# Fitting an antibody Fv to a Rhodobacterales thioesterase

This site on a Rhodobacterales thioesterase mixes aromatic and aliphatic side chains with charged groups and exposed backbone. An antibody has to cover the nonpolar surface while giving the polar groups partners in place of the water they lose. All structures and effects on binding here are computed, not measured.

Target sequence: MRQVPTVKQDYLYFEELKTRWRDSDVYGHMNNAVFYEYADTIVNSWLINKGSLNVPSSKTVGLVVETRCTYFSELKFPDLVTAGLKLNKLGNSSVHYEIGLFSNFEEKTAARISFIHVFVDVKTRKPKKIPSKLLEPLKSLMKD

Starting Fv: VH: EVKLQESGGGLVQPGGSLKLSCATSGFTVGTDYMYWVRQTPEKRLEWVAYIARNDGAPYYPDTVKGRFTISRDNAKNTLYLQMSRLKSEDTAMYYCARALVGRIIVYWGQGTTVTVSS VL: DIVLTQSPSSLSASLGDTITITCHASQNIEDDLSWYQQKPGNIPKLLIYKASQLYTGVPSRFSGSGSGTGFTLTISSLQPEDIATYYCQQSYGNSDTFGGGTKLEIK

Numbering is sequential along each chain rather than by an antibody scheme. At the start, heavy-chain CDR-H3 and several light-chain residues surround target Phe105 and Leu80, while CDR-H1 and CDR-H2 meet target Phe14. Heavy-chain Asp32, Arg53 and Arg98 form salt bridges with target Lys8, Glu16 and Glu107, respectively. This design is the first lead.

## 1. Heavy-chain Y33A and R98K

Heavy-chain Tyr33 grazes target Glu16, and Arg98 pairs with target Glu107 while sitting near the like-charged Lys8. Predicted binding after Y33A and R98K deteriorates, so the starting design stays.

Neither new residue keeps a steady target contact, and heavy-chain Val101 and Val106 lose their packing on target Asn104 and Phe105. New bonds from heavy-chain Arg53 to target Glu15 and the Phe14 backbone apparently do not compensate. The lost Glu107 salt bridge is a plausible cause, though removing the tyrosine may also matter.

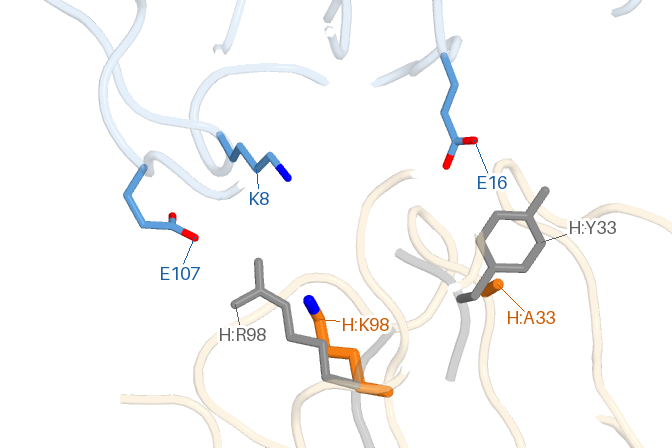
Heavy-chain R98K and Y33A near target Lys8, Glu16 and Glu107, with old side chains gray, new ones orange and target residues blue. The close-ups each come from a single predicted structure, whose polar contacts are dashed; the text goes by what most predictions agree on, which may be fewer bonds.

## 2. Heavy-chain G102Q

Gly102 in CDR-H3 hydrogen-bonds through its backbone to target Glu16. The computed outcome of G102Q is no real change in binding, and the mutation is set aside.

Glutamine keeps that bond, which needs no side chain, and adds no steady contact. Heavy-chain Val101 slips off target Asn104 at little apparent cost.

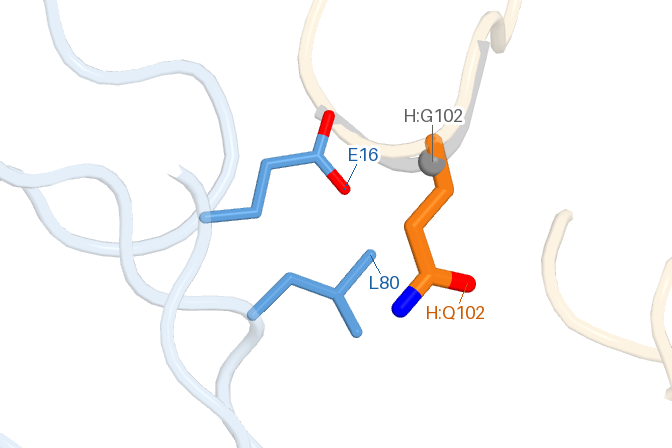
Heavy-chain G102Q beside target Glu16 and Leu80.

## 3. Heavy-chain L100M

The binder is changed by L100M, at a CDR-H3 leucine resting against target Phe105. What follows is enhanced predicted binding, and this candidate becomes the current lead.

Methionine touches the same ring. Its flexible, unbranched chain and polarizable sulfur may fit the aromatic surface better.

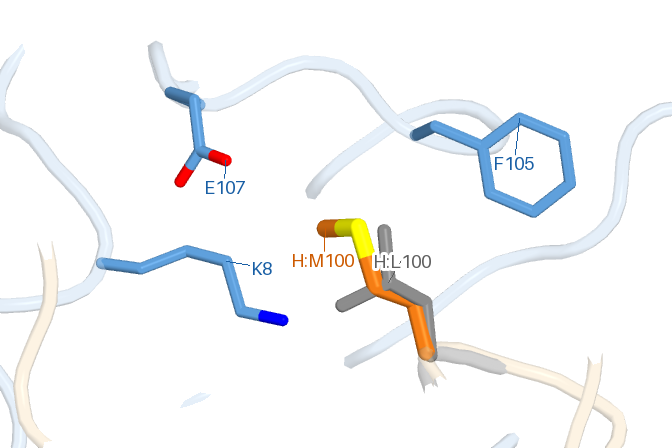
Heavy-chain L100M with target Lys8, Phe105 and Glu107.

## 4. Heavy-chain T31I, R53P and M100Q

Heavy-chain Thr31 and Arg53 lie against target Phe14, Arg53 also pairs with target Glu16, and Met100 covers target Phe105. Predicted effect of the three mutations on the binder's hold: far looser. The current lead stands.

No reliable bound structure emerges. Proline removes a charge and constrains CDR-H2, glutamine brings an amide to a nonpolar patch, and isoleucine adds bulk; any of these could contribute.

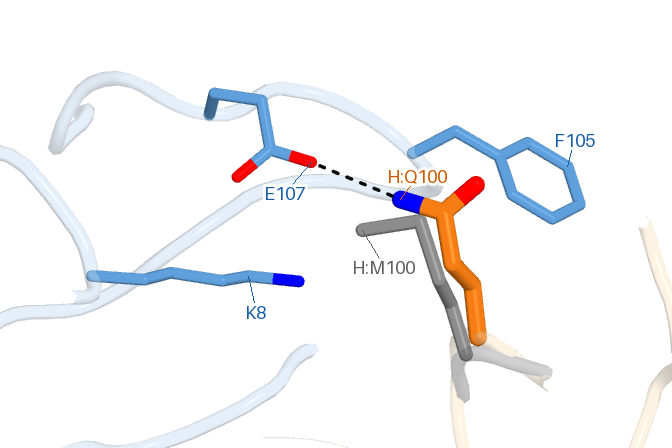
Heavy-chain M100Q with target Lys8, Phe105 and Glu107.

## 5. Heavy-chain G102Y

Heavy-chain Gly102 offers only its backbone bond to target Glu16. The modelled interface after G102Y is plausibly as stable as before, so glycine stays.

Tyrosine preserves the bond and leans on target Glu16 and Leu80, while heavy-chain Val101 loses target Asn104. The position seems to have room for a ring, but the extra contact brings no net benefit.

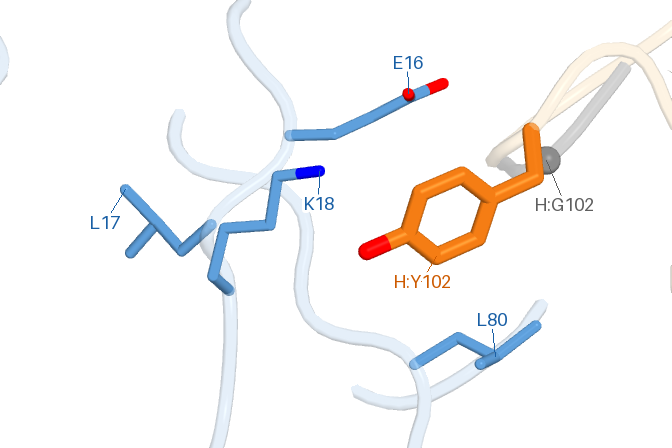
Heavy-chain G102Y among target Glu16, Leu17, Lys18 and Leu80.

## 6. Heavy-chain G26Q

Gly26 in CDR-H1 only brushes target Gln9. Predicted binding after G26Q remains comparable, and the current lead is unchanged.

Glutamine makes the same marginal contact, suggesting that this position is too peripheral to contribute much.

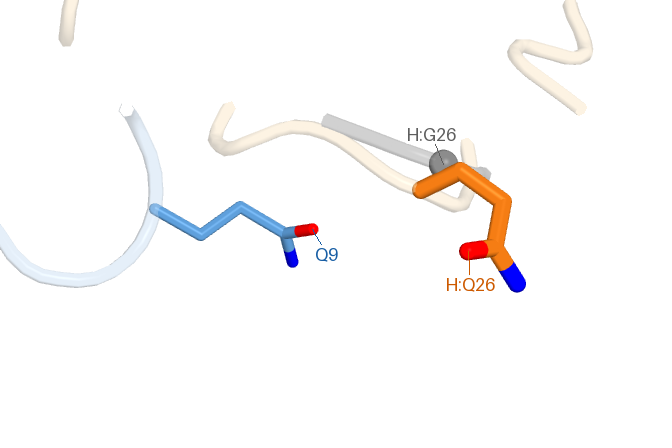
Heavy-chain G26Q near target Gln9.

## 7. Heavy-chain F27V and T31S, light-chain Y49W

Heavy-chain Phe27 skims target Gln9, and Thr31 meets target Phe14. Light-chain Tyr49, a framework residue, lies against target Leu80 and Phe105. The outcome of these mutations is a large predicted loss of binding, and none is kept.

The complex cannot be placed with confidence, so contacts offer no explanation. Tryptophan may be too large for the tyrosine's space, or valine may deprive CDR-H1 of internal support.

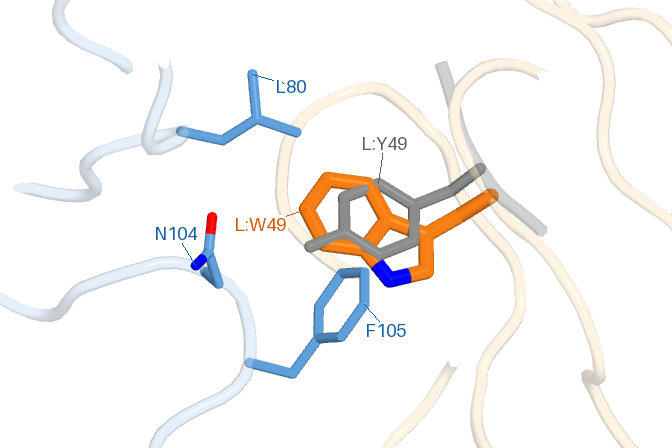
Light-chain Y49W with target Leu80, Asn104 and Phe105.

## 8. Heavy-chain T28S and G102Q, light-chain Q53R

The binder is changed at heavy-chain Thr28, which grazes target Gln9, at heavy-chain Gly102, bonded to target Glu16, and at light-chain Gln53, which just reaches target Pro78. Predicted binding is enhanced, and all three mutations enter the current lead.

Light-chain Arg53 now packs against target Pro78 and hydrogen-bonds to its backbone. Heavy-chain Gln102 keeps the Glu16 bond and adds target Leu80. Ser28 stays marginal, and heavy-chain Arg53 comes near the like-charged target Lys8. Since G102Q alone is neutral in candidate 2, the new arginine's reach is an attractive explanation, but no candidate isolates it.

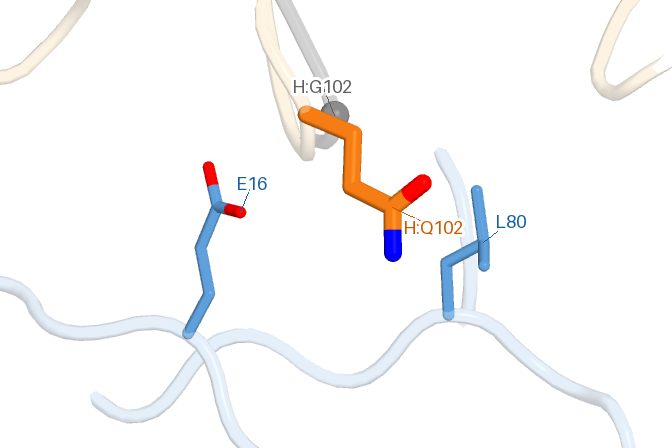
Heavy-chain G102Q with target Glu16 and Leu80.

## 9. Heavy-chain G30N and T31S

In CDR-H1, Gly30 has no lasting target contact and Thr31 touches target Phe14. Expected effect of G30N and T31S on the binder's hold: tighter. Both are carried forward.

Asn30 has no steady partner either, and Ser31 still meets Phe14. Heavy-chain Arg53 is no longer close to target Lys8, so eased repulsion or a better-seated loop may be responsible. Neither mutation can take sole credit, but T31S now looks an unlikely sole cause of the loss in candidate 7.

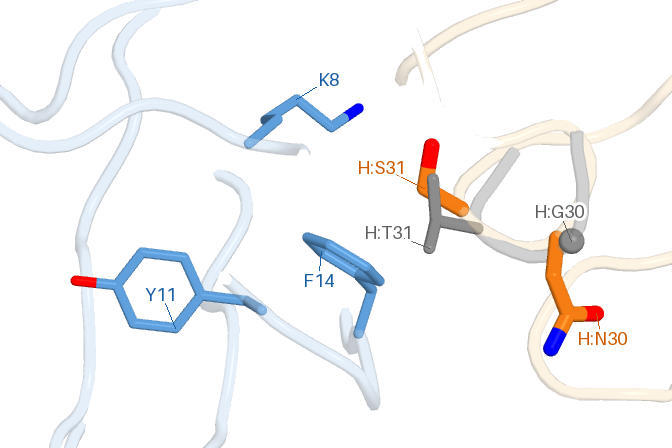
Heavy-chain T31S and G30N near target Lys8, Tyr11 and Phe14.

## 10. Heavy-chain S31V and Q102G, light-chain N94Y

Heavy-chain Ser31 touches target Phe14, Gln102 engages target Glu16 and Leu80, and light-chain Asn94 has no steady target contact. The modelled interface after these mutations is plausibly far less stable, so the current lead remains.

Val31 still meets Phe14, Gly102 keeps its backbone bond but gives up Leu80, and Tyr94 gains no contact. This hardly explains so large a drop, given that earlier leads carry Gly102. Valine may fit poorly where a small hydroxyl-bearing residue sits in every lead.

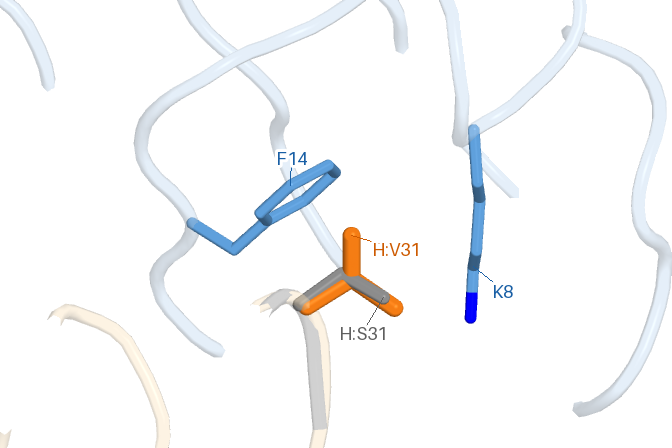
Heavy-chain S31V beside target Lys8 and Phe14.

## 11. Heavy-chain R103K and V106T, light-chain Y49S

Heavy-chain Arg103 brushes target Glu16, Val106 rests on target Phe105, and light-chain Tyr49 spans target Leu80 and Phe105. Computed binding after the three mutations deteriorates, and they are dropped.

Ser49 loses Leu80 and scarcely reaches Phe105. Thr106 stays on that ring but is more polar, Lys103 has no steady contact, and light-chain Arg53 stops packing against target Pro78. Thinner nonpolar coverage is a likely reason.

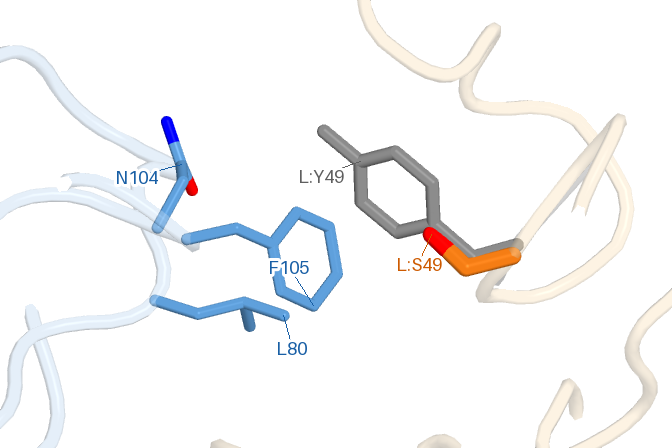
Light-chain Y49S with target Leu80, Asn104 and Phe105.

## 12. Heavy-chain N54W and V101Y

Heavy-chain Asn54 lies against target Tyr13 and Phe14, hydrogen-bonds to the Phe14 backbone, and uses its own backbone to bond with target Lys50. Heavy-chain Val101 nestles among target Glu16, Leu80 and Phe105. The predicted outcome of N54W and V101Y is a severe loss of binding, leaving the current lead in place.

There is no dependable structure to inspect. Both large rings may overfill snug positions, and tryptophan is unlikely to reproduce asparagine's hydrogen-bond geometry.

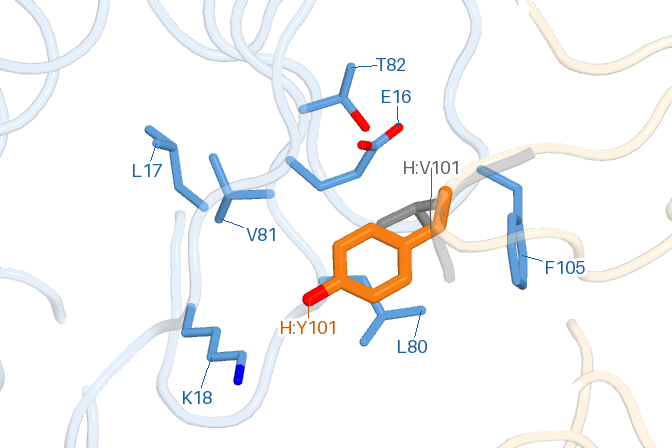
Heavy-chain V101Y among target residues including Glu16, Leu80, Thr82 and Phe105.

## 13. Heavy-chain I104L, light-chain R53Y

The binder is changed at heavy-chain Ile104, which touches target Phe105, and at light-chain Arg53, which packs and hydrogen-bonds at target Pro78. What follows is impaired predicted binding, and neither mutation is adopted.

Both replacements retain their packing partners, but tyrosine lacks the bond to the Pro78 backbone. That loss fits the reading of candidate 8, although leucine's different shape may also cost something.

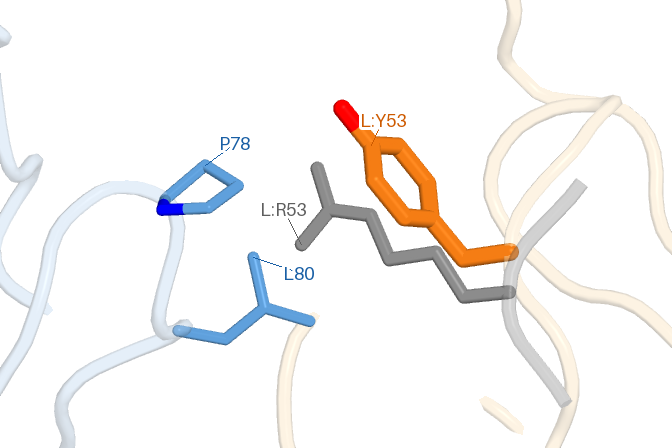
Light-chain R53Y beside target Pro78 and Leu80.

## 14. Heavy-chain V101N and I104W

In CDR-H3, Val101 contacts target Glu16, Leu80 and Phe105, and Ile104 shares Phe105. Modelled effect of V101N and I104W on the binder's hold: much looser. The current lead is retained.

Asn101 keeps Leu80 and Phe105 and gains a hydrogen bond to the target Asn104 backbone, but leaves Glu16. Trp104 still touches Phe105, while heavy-chain Gln102 loses both its Glu16 bond and its Leu80 packing. Added polarity, bulk or both probably shift the loop, costing more than the new bond returns.

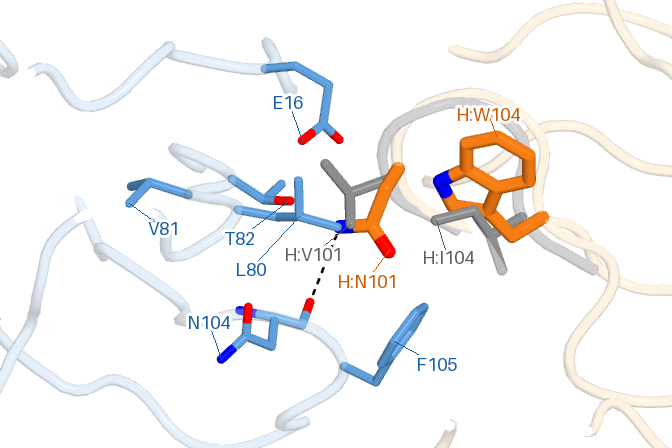
Heavy-chain V101N and I104W among target residues including Glu16, Leu80, Asn104 and Phe105.

## The final design and what the target wants

Candidate 9 is the best overall, with predicted binding far better than at the start and a confidently modelled interface. It carries heavy-chain T28S, G30N, T31S, L100M and G102Q, plus light-chain Q53R.

Final Fv: VH: EVKLQESGGGLVQPGGSLKLSCATSGFSVNSDYMYWVRQTPEKRLEWVAYIARNDGAPYYPDTVKGRFTISRDNAKNTLYLQMSRLKSEDTAMYYCARAMVQRIIVYWGQGTTVTVSS VL: DIVLTQSPSSLSASLGDTITITCHASQNIEDDLSWYQQKPGNIPKLLIYKASRLYTGVPSRFSGSGSGTGFTLTISSLQPEDIATYYCQQSYGNSDTFGGGTKLEIK

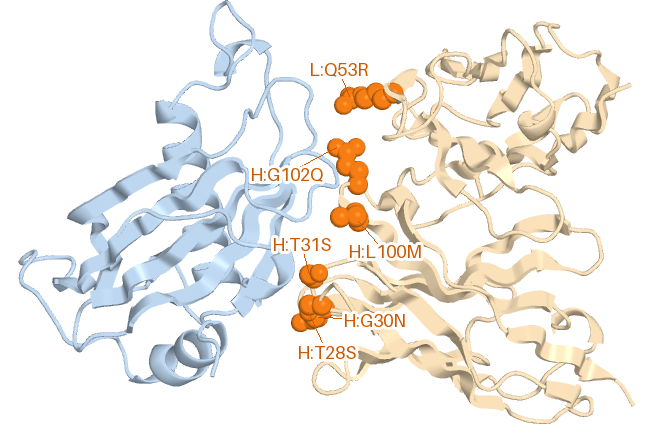
The whole final complex, with the target pale blue, the binder pale orange and side chains that differ from the start as orange spheres.

The predictions favor a closely fitted nonpolar cradle around target Phe105 and Leu80, built from heavy-chain Met100, Val101, Ile104 and Val106 and light-chain Tyr49 and Tyr55. Methionine at heavy-chain 100 is the only gain traced to a single mutation; the other preferences rest on grouped mutations and retained contacts.

Around that cradle, they favor polar groups that meet the target's backbone: heavy-chain Asn54 at Phe14 and light-chain Arg53 at Pro78. They also favor keeping the salt bridges from heavy-chain Asp32, Arg53 and Arg98 to target Lys8, Glu16 and Glu107, and a small heavy-chain Ser31, alongside Asn30, against target Phe14. Heavy-chain 102 accepts varied side chains while its backbone bonds to target Glu16.

The computed results argue against combinations that put larger aromatics at heavy-chain 54, 101 or 104 or light-chain 49, make the cradle smaller or more polar, or remove the arginines that bond to the target.